# Nanobody mutants against a Paceibacterota response regulator

The target was a response regulator transcription factor from a Paceibacterota bacterium, possibly a single domain of it.

Target sequence: MKKIMIIEDDKELQEMYKINFELAGYKVFQEMDGLEGISTIVDKKPDVILLDINMPNMDGFEFLKVMKNNTSINIPVIVCSDMSDKKTYDKSIEAGAISFLLKVDYSGKELVEKVDRIIKGIDL

Starting nanobody, numbered sequentially along the chain: DVQLQASGGGSVQAGGSLRLSCVASQNIDSLLFMGWYRQVPGSQRERVALIYDEYIALAGSVEGRFTISRDNAKNSIYLQMNNLKPEDSAVYYCRAVLSRVYWGQGTQVTVSS

Computed backbone of the complex, before any changes:
């Protein structure tokens, strides 16, 4: 059973993601803050992280920095963001995200399919 | 290996204050992820407070009453607990993440009504 961590402060998005990933057979862990996300990652060791950028307290960029600085944690991070500008994309990839997805481009089912292909090494 | 020594627990009346300390046996002034957890007998440990660099997070039930801080020169983190309530009674554990997860032995906090 594949394990996904979803770090996102929007409760409605979290519920939609949980439903779609569970239907696809994932075990889903959820946190609404980057710092709490890191705590849960250490304990639950998910196979992939779906990360929002705009969050209170520790945002997605700071989360990526923590992951990059902590070489004992090697879990792929996929950014899923409302923001389409090149600066946000470049900053996410430079900070270590393996992929950058626009929320507007994917329904819940399409997002699960895309994430699955990314972790299988088929897509970027 | 890192050893963590938690102290500062005790008994207080509701509304009182306590300050917990956790001292690490080695230098903690790197980007060390640390926190405080608590456990009531028969329950799982619950997250109370986290600290990493300038970032902190507090459990909702303690927000506004507890403060977490770090003193790298003393290899220590602290949990200042104000306006204590009977439901705060638990064994408090400090935790650190380096190459692996480390736990201190607990320190008992008992708040009487």
């Amino acid at each position: 059973m594949k394990k996904i961590m979803i770090i996102e402060d929007d409760k409605e998005l979290q519920e939609m993601y949980k439903i779609n990933f569970e239907l696809a057979g994932y075990k889903v862990f959820q946190e609404m803050d980057g710092l709490e996300g890191i705590s849960t990652i250490v304990d639950k060791k998910p196979d992939v992280i779906l990360l929002d950028i705009n969050m209170p307290n520790m945002d997605g960029f700071e989360f990526l920095k923590v992951m990059k600085n902590n070489t004992s944690i090697n879990i792929p991070v996929i950014v899923c963001s409302d923001m389409s500008d090149k600066k946000t994309y470049d900053k996410s990839i430079e900070a270590g995200a393996i992929s950058f997805l626009l929320k507007v481009d994917y329904s819940g089912k399409e997002l699960v399919e895309k994430v699955d292909r990314i972790i299988k090494g088929i897509d970027l | 290996d890192v050893q963590l020594q938690a102290s500062g627990g005790g008994s207080v009346q509701a509304g009182g204050s306590l300050r917990l300390s956790c001292v690490a046996s080695q230098n903690i002034d790197s980007l060390l992820f640390m926190g405080w957890y608590r456990q009531v007998p028969g329950s799982q440990r619950e997250r109370v407070a986290l600290i990493y660099d300038e970032y902190i997070a507090l459990a909702g039930s303690v927000e506004g009453r507890f403060t977490i801080s770090r003193d790298n020169a003393k290899n220590s983190i602290y949990l200042q607990m104000n306006n204590l309530k009977p439901e705060d009674s638990a064994v408090y554990y400090c935790r650190a993440v380096l190459s692996r997860v480390y736990w201190g032995q607990g320190t008992q906090v008992t708040v009487s009504s």

All structures and changes in binding described here were computed, not measured.

## Glycine in place of Ser99

Glycine in place of Ser99 in CDR3 gave stronger predicted binding. The serine had only grazed target Ser72, and glycine made no lasting contact, so the contacts did not explain the gain. This mutant became the parent, the design on which further replacements were made.

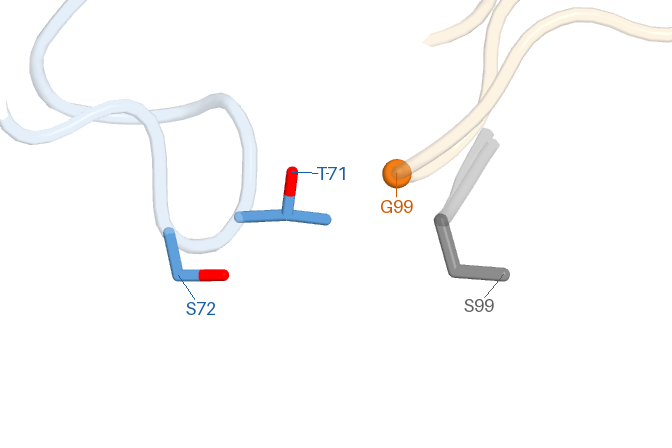
Glycine in place of Ser99 near target Thr71 and Ser72, with the old side chain gray, the new residue orange and the target blue. The close-ups each come from a single predicted structure, whose polar contacts are dashed; the text follows the consensus of the predictions, so the two can differ.

## Glutamate in place of Leu50

With glutamate in place of Leu50 in CDR2, predicted binding was far weaker, and the complex could not be modelled reliably. Leucine had rested against the target's helical Leu35, Glu36 and Ser39. A carboxylate there would probably have spoiled nonpolar packing and repelled Glu36.

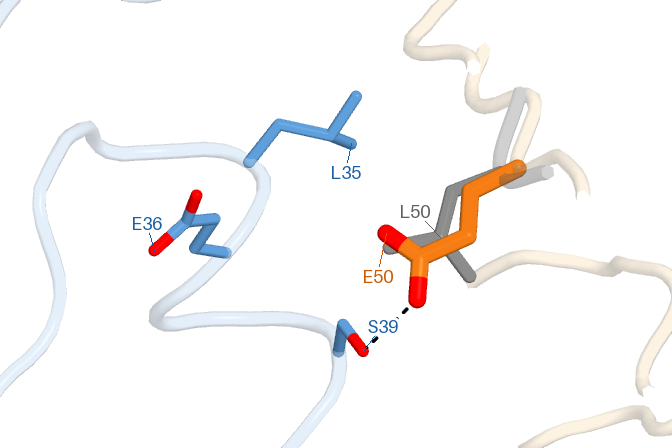
Glutamate in place of Leu50, with target Leu35, Glu36 and Ser39.

## Aspartate in place of Leu50, lysine in place of Arg95

The mutant with aspartate at 50 and lysine at 95 was a much poorer predicted binder, with an uncertain binding mode. In the parent, Arg95 of CDR3 hydrogen-bonded to target Ser39 and formed a salt bridge with target Asp43. Lysine preserved that charge, whereas aspartate again put an acid in Leu50's nonpolar site, making it the likelier, though unproven, cause.

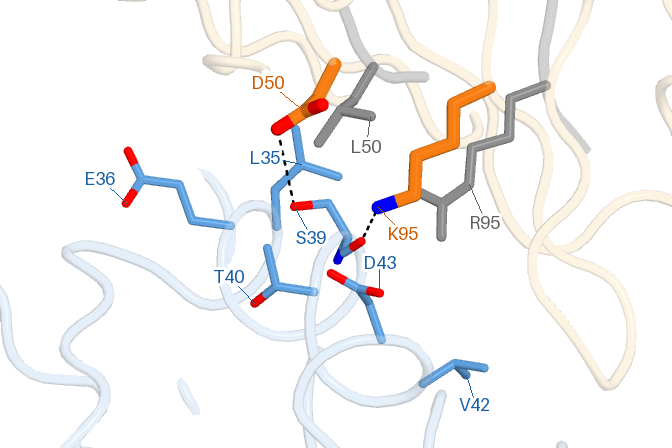
Aspartate at 50 and lysine at 95, with target Leu35, Glu36, Ser39 and Asp43.

## Isoleucine in place of Tyr55

Isoleucine in place of Tyr55 made the modelled interface deteriorate sharply, leaving no dependable placement. The CDR2 tyrosine had lain against target Asn57, Met58 and Glu62. A shorter, branched side chain presumably could not cover this partly polar surface as the ring did.

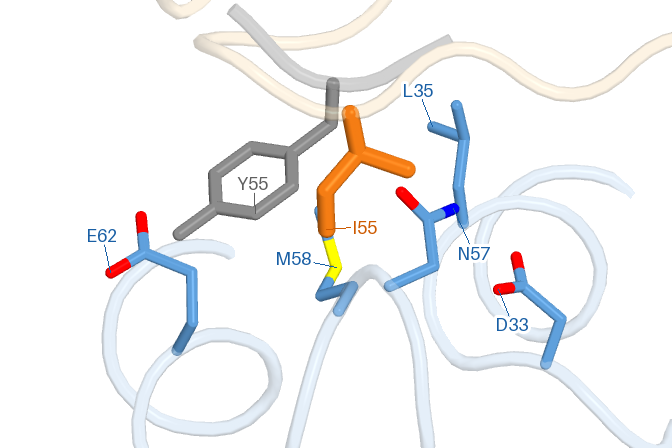
Isoleucine in place of Tyr55, overlaid on the parent's pose, with target Asn57, Met58 and Glu62.

## Tryptophan in place of Leu31, arginine in place of Phe33

Tryptophan at 31 and arginine at 33, both in CDR1, greatly weakened predicted binding and left the orientation unresolved. Leu31 had made no persistent contact, while Phe33 had touched target Leu35 and Ile38. Arginine may have suited those hydrophobic residues poorly, although tryptophan's bulk could also have interfered.

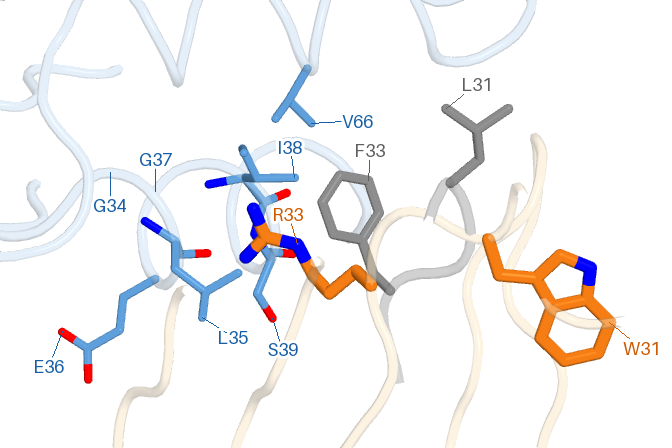
Tryptophan at 31 and arginine at 33, overlaid on the parent's pose, with target Leu35, Ile38 and Ser39.

## Proline in place of Leu50, leucine in place of Arg95

Combining proline at 50 with leucine at 95 produced a far poorer predicted binder that could not be placed with confidence. Proline may have distorted the backbone facing target Leu35, and leucine could not reproduce arginine's polar bonds to target Ser39 and Asp43. Either might have sufficed.

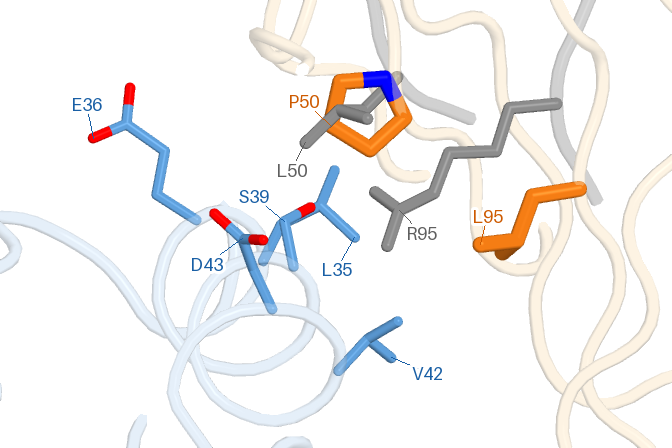
Proline at 50 and leucine at 95, with target Leu35, Glu36, Ser39 and Asp43.

## Aspartate in place of Leu98

Aspartate in place of Leu98 in CDR3 improved the modelled interface. Neither side chain held a steady contact with the target, but the nanobody's framework Arg47 gained a hydrogen bond to target Ser39. The benefit was therefore probably indirect. The mutant became the parent.

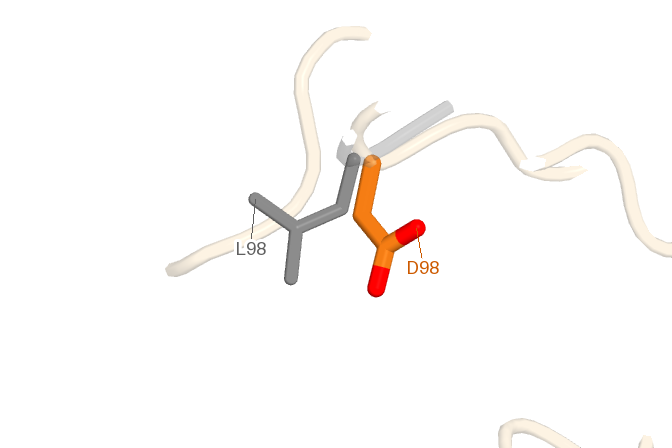
Aspartate in place of Leu98, with no target residue near enough to draw.

## Valine in place of Tyr52, glutamine in place of Ile56

With valine at 52 and glutamine at 56 in CDR2, predicted binding was weaker. Valine kept tyrosine's contacts with target Met58 and Val66 and added Leu35 and Ile38, but position 56 lost its backbone hydrogen bond to target Asn57. The nanobody's Arg47 also lost its salt bridge to target Glu31, and its Glu54 approached the like-charged target Glu62. These costs apparently outweighed the added packing.

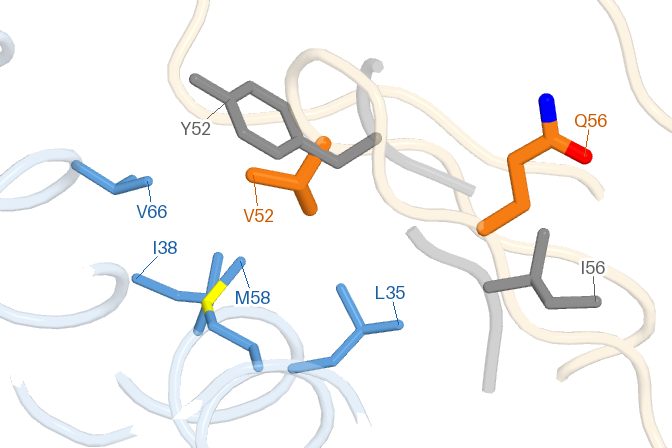
Valine at 52 and glutamine at 56, with target Leu35, Ile38, Met58 and Val66.

## Valine in place of Phe33, lysine in place of Ala57

Valine at 33 together with lysine at 57 yielded a better predicted binder. Valine retained phenylalanine's packing against target Ile38 and Ser39. Where the CDR2 alanine had simply touched target Leu35 and Glu36, lysine formed salt bridges with target Asp33 and Glu36. This charge pairing plausibly contributed, though it was not tested alone. Both replacements were carried forward.

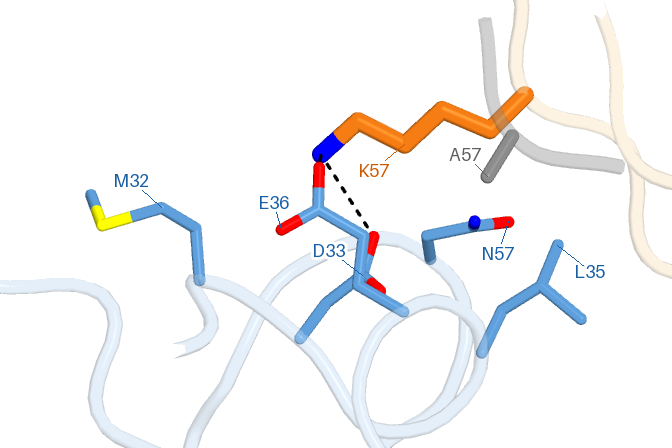
Lysine in place of Ala57, with target Asp33, Leu35 and Glu36.

## Valine in place of Tyr52, tryptophan in place of Lys57

The modelled interface deteriorated with valine at 52 and tryptophan at 57. Valine exchanged contact with target Met58 for Leu35. Tryptophan covered target Asp33, Leu35 and Glu36 and hydrogen-bonded to Glu36, but lysine's salt bridges were gone. The acidic patch may have preferred a positive charge to a large ring, although valine could have shared the blame.

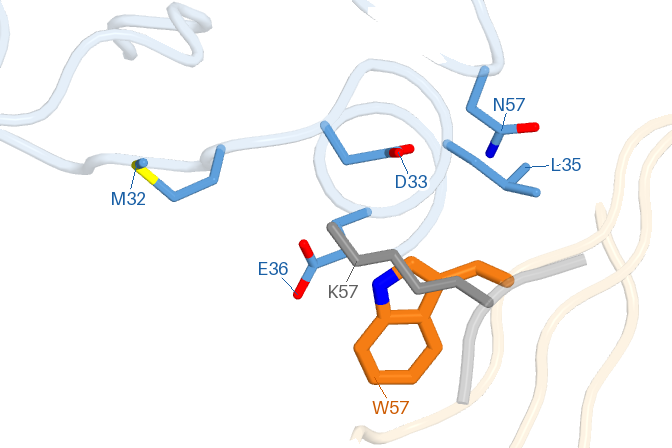
Tryptophan in place of Lys57, with target Asp33, Leu35 and Glu36.

## Aspartate in place of Lys57, glutamate in place of Arg95

Aspartate at 57 and glutamate at 95 made predicted binding much weaker. Aspartate sat close to target Asp33 and Glu36, turning attraction into likely repulsion. Glutamate only brushed target Ser39 and lacked arginine's salt bridge to Asp43. The nanobody's Arg47 also parted from target Glu31. The double charge reversal evidently conflicted with this acidic face.

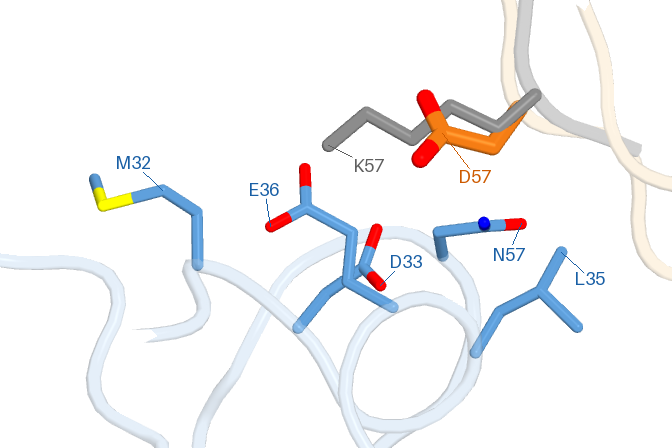
Aspartate in place of Lys57, with target Asp33, Leu35 and Glu36.

## Arginine in place of Tyr52, glycine in place of Tyr55

The mutant carrying arginine at 52 and glycine at 55 was a far poorer predicted binder. Arginine lay against target Leu35 and Met58 but lost Val66. Glycine gave up the contacts with target Asn57, Met58 and Glu62, and the backbone hydrogen bond from Ile56 to target Asn57 disappeared. Given the earlier isoleucine result, removing Tyr55 was probably a major cause.

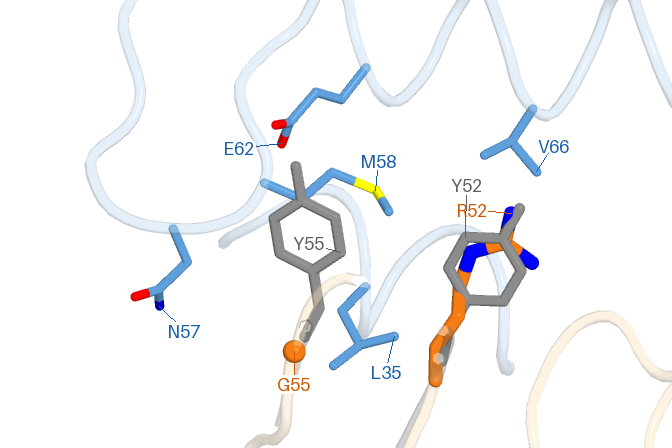
Arginine at 52 and glycine at 55, with target Leu35, Asn57, Met58, Glu62 and Val66.

## Alanine in place of Val33

Alanine in place of Val33 left predicted binding essentially unchanged. Like valine, it touched target Ile38 and Ser39, suggesting that a small nonpolar side chain was sufficient. The parent kept valine.

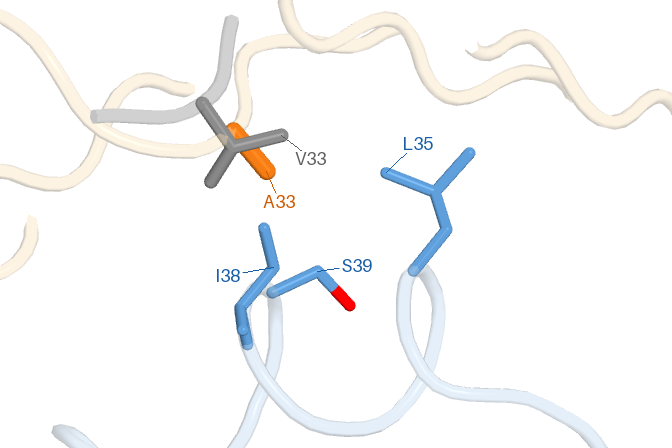
Alanine in place of Val33, with target Leu35, Ile38 and Ser39.

## Valine in place of Leu32, tryptophan in place of Leu50

With valine at 32 and tryptophan at 50, the modelled interface deteriorated severely, and no trustworthy arrangement emerged. Leu32 of CDR1 had contacted target Val66. Tryptophan, although hydrophobic, may have been too large for Leu50's space against target Leu35, Glu36 and Ser39, but its effect was not separated from valine's.

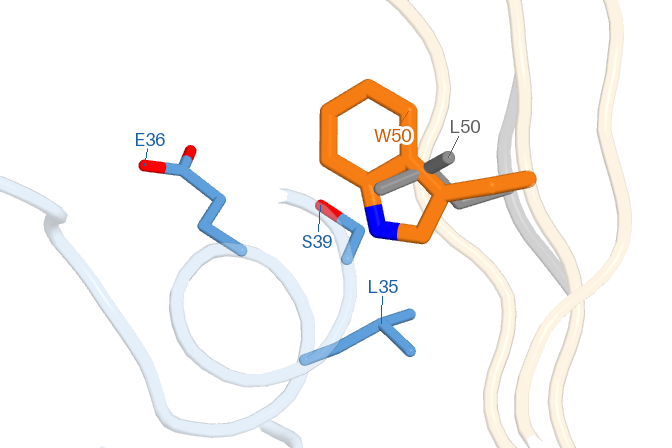
Tryptophan in place of Leu50, with target Leu35, Glu36 and Ser39.

## Histidine in place of Arg95

Histidine in place of Arg95 weakened predicted binding. Arginine had bonded to the backbone of target Ser39 and paired with target Asp43, whereas the shorter, mostly neutral histidine made only glancing contact with Ser39. The nanobody's Lys57 also lost its salt bridge to target Glu36. Arginine's reach and charge both appeared to matter.

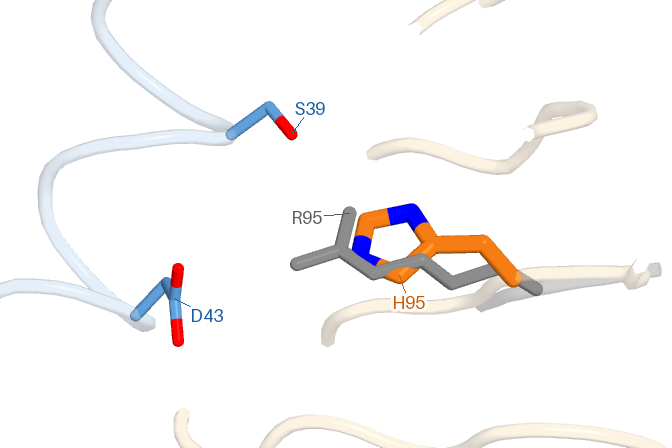
Histidine in place of Arg95, with target Ser39 and Asp43.

## Serine in place of Gly99, aspartate in place of Arg100

Restoring serine at 99 while introducing aspartate at 100 gave stronger predicted binding. Before and after, position 99 only skimmed target Val42 and Ser72, and position 100 only Val42. The nanobody's Val33 gained packing against target Leu35, but the local contacts offered no clear explanation. This mutant became the parent.

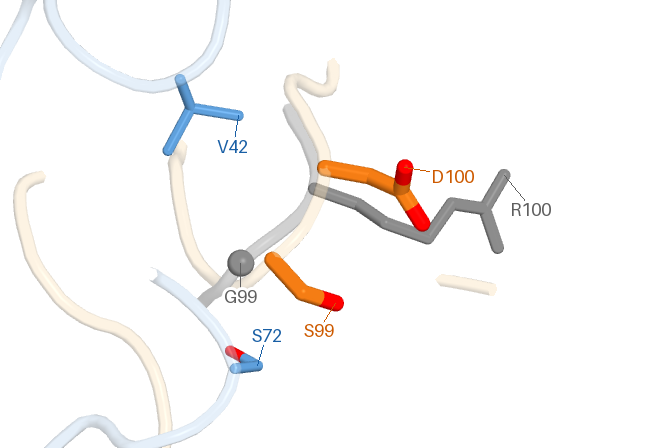
Serine at 99 and aspartate at 100, with target Val42 and Ser72.

## Isoleucine in place of Val97, tryptophan in place of Asp98

Isoleucine at 97 and tryptophan at 98 in CDR3 made a poorer predicted binder. Isoleucine kept valine's contact with target Val42 and added Ser39, while tryptophan merely grazed target Asn70 and Ser72. The contacts did not account for the decline, though aspartate had earlier outperformed another hydrophobic residue at 98.

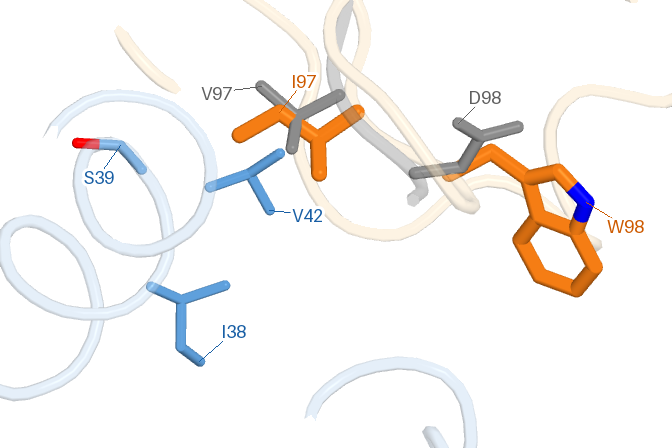
Isoleucine at 97 and tryptophan at 98, with target Ile38, Ser39 and Val42.

## Asparagine in place of Tyr52, lysine in place of Glu54

With asparagine at 52 and lysine at 54 in CDR2, the modelled interface improved. Asparagine touched target Leu35 instead of Met58 and Val66, and the nanobody's Tyr55 also gained contact with Leu35. Glu54 had lacked a stable partner, whereas lysine formed a salt bridge with target Glu62, despite lying near target Lys65. That pairing may have helped, but neither replacement was tested alone. Both were kept.

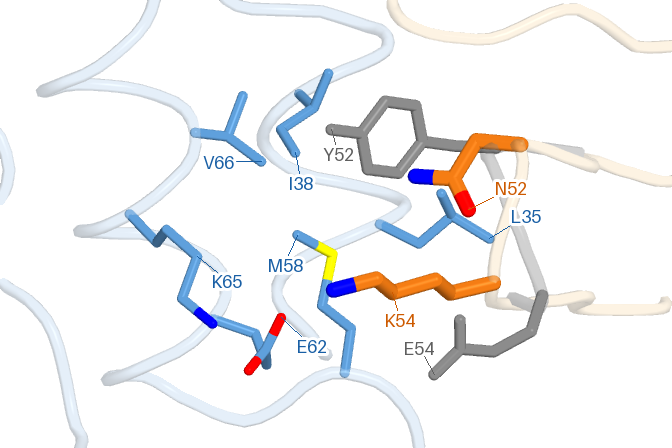
Asparagine at 52 and lysine at 54, with target Leu35, Met58, Glu62, Lys65 and Val66.

## The resulting design

This last mutant was the best overall, a far better predicted binder than the starting nanobody, with a confidently modelled interface. It differed from the start by Val33, Asn52, Lys54, Lys57, Asp98 and Asp100.

Final sequence: DVQLQASGGGSVQAGGSLRLSCVASQNIDSLLVMGWYRQVPGSQRERVALINDKYIKLAGSVEGRFTISRDNAKNSIYLQMNNLKPEDSAVYYCRAVDSDVYWGQGTQVTVSS

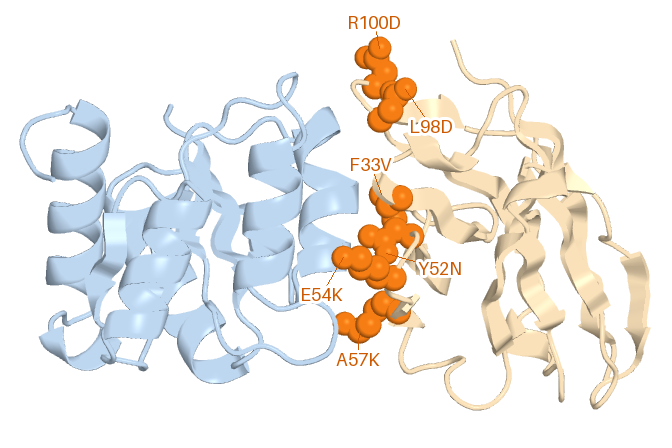
The final complex, with the target pale blue, the nanobody pale orange and side chains differing from the start as orange spheres.

## What the predictions favored

The predictions favored nonpolar packing on the target's helical surface, flanked by positive charges. Nanobody Leu50 covered target Leu35, Glu36 and Ser39, and every mutant replacing it fared much worse. So did both that replaced Tyr55, whose ring spanned target Asn57, Met58 and Glu62, next to the backbone bond from Ile56. Valine or alanine sufficed at 33 against target Ile38 and Ser39, while Val97 and Val101 met target Val42.

Around this core, the models favored basic residues facing the target's acids: Arg47 with Glu31 and Glu36, Lys54 with Glu62, Lys57 with Asp33 and Glu36, and Arg95 with Asp43. The case for Arg95 was the most direct, since both lysines arrived in paired replacements. Position 52 did not require an aromatic ring, and aspartate was accepted at 98 and 100, where target contact was marginal.

The predictions argued against acids, proline or a bulky ring at 50, loss of the ring at 55, and acids or neutral residues in place of Lys57 and Arg95, although much of that evidence came from double mutants. Added packing did not appear to compensate for lost salt bridges.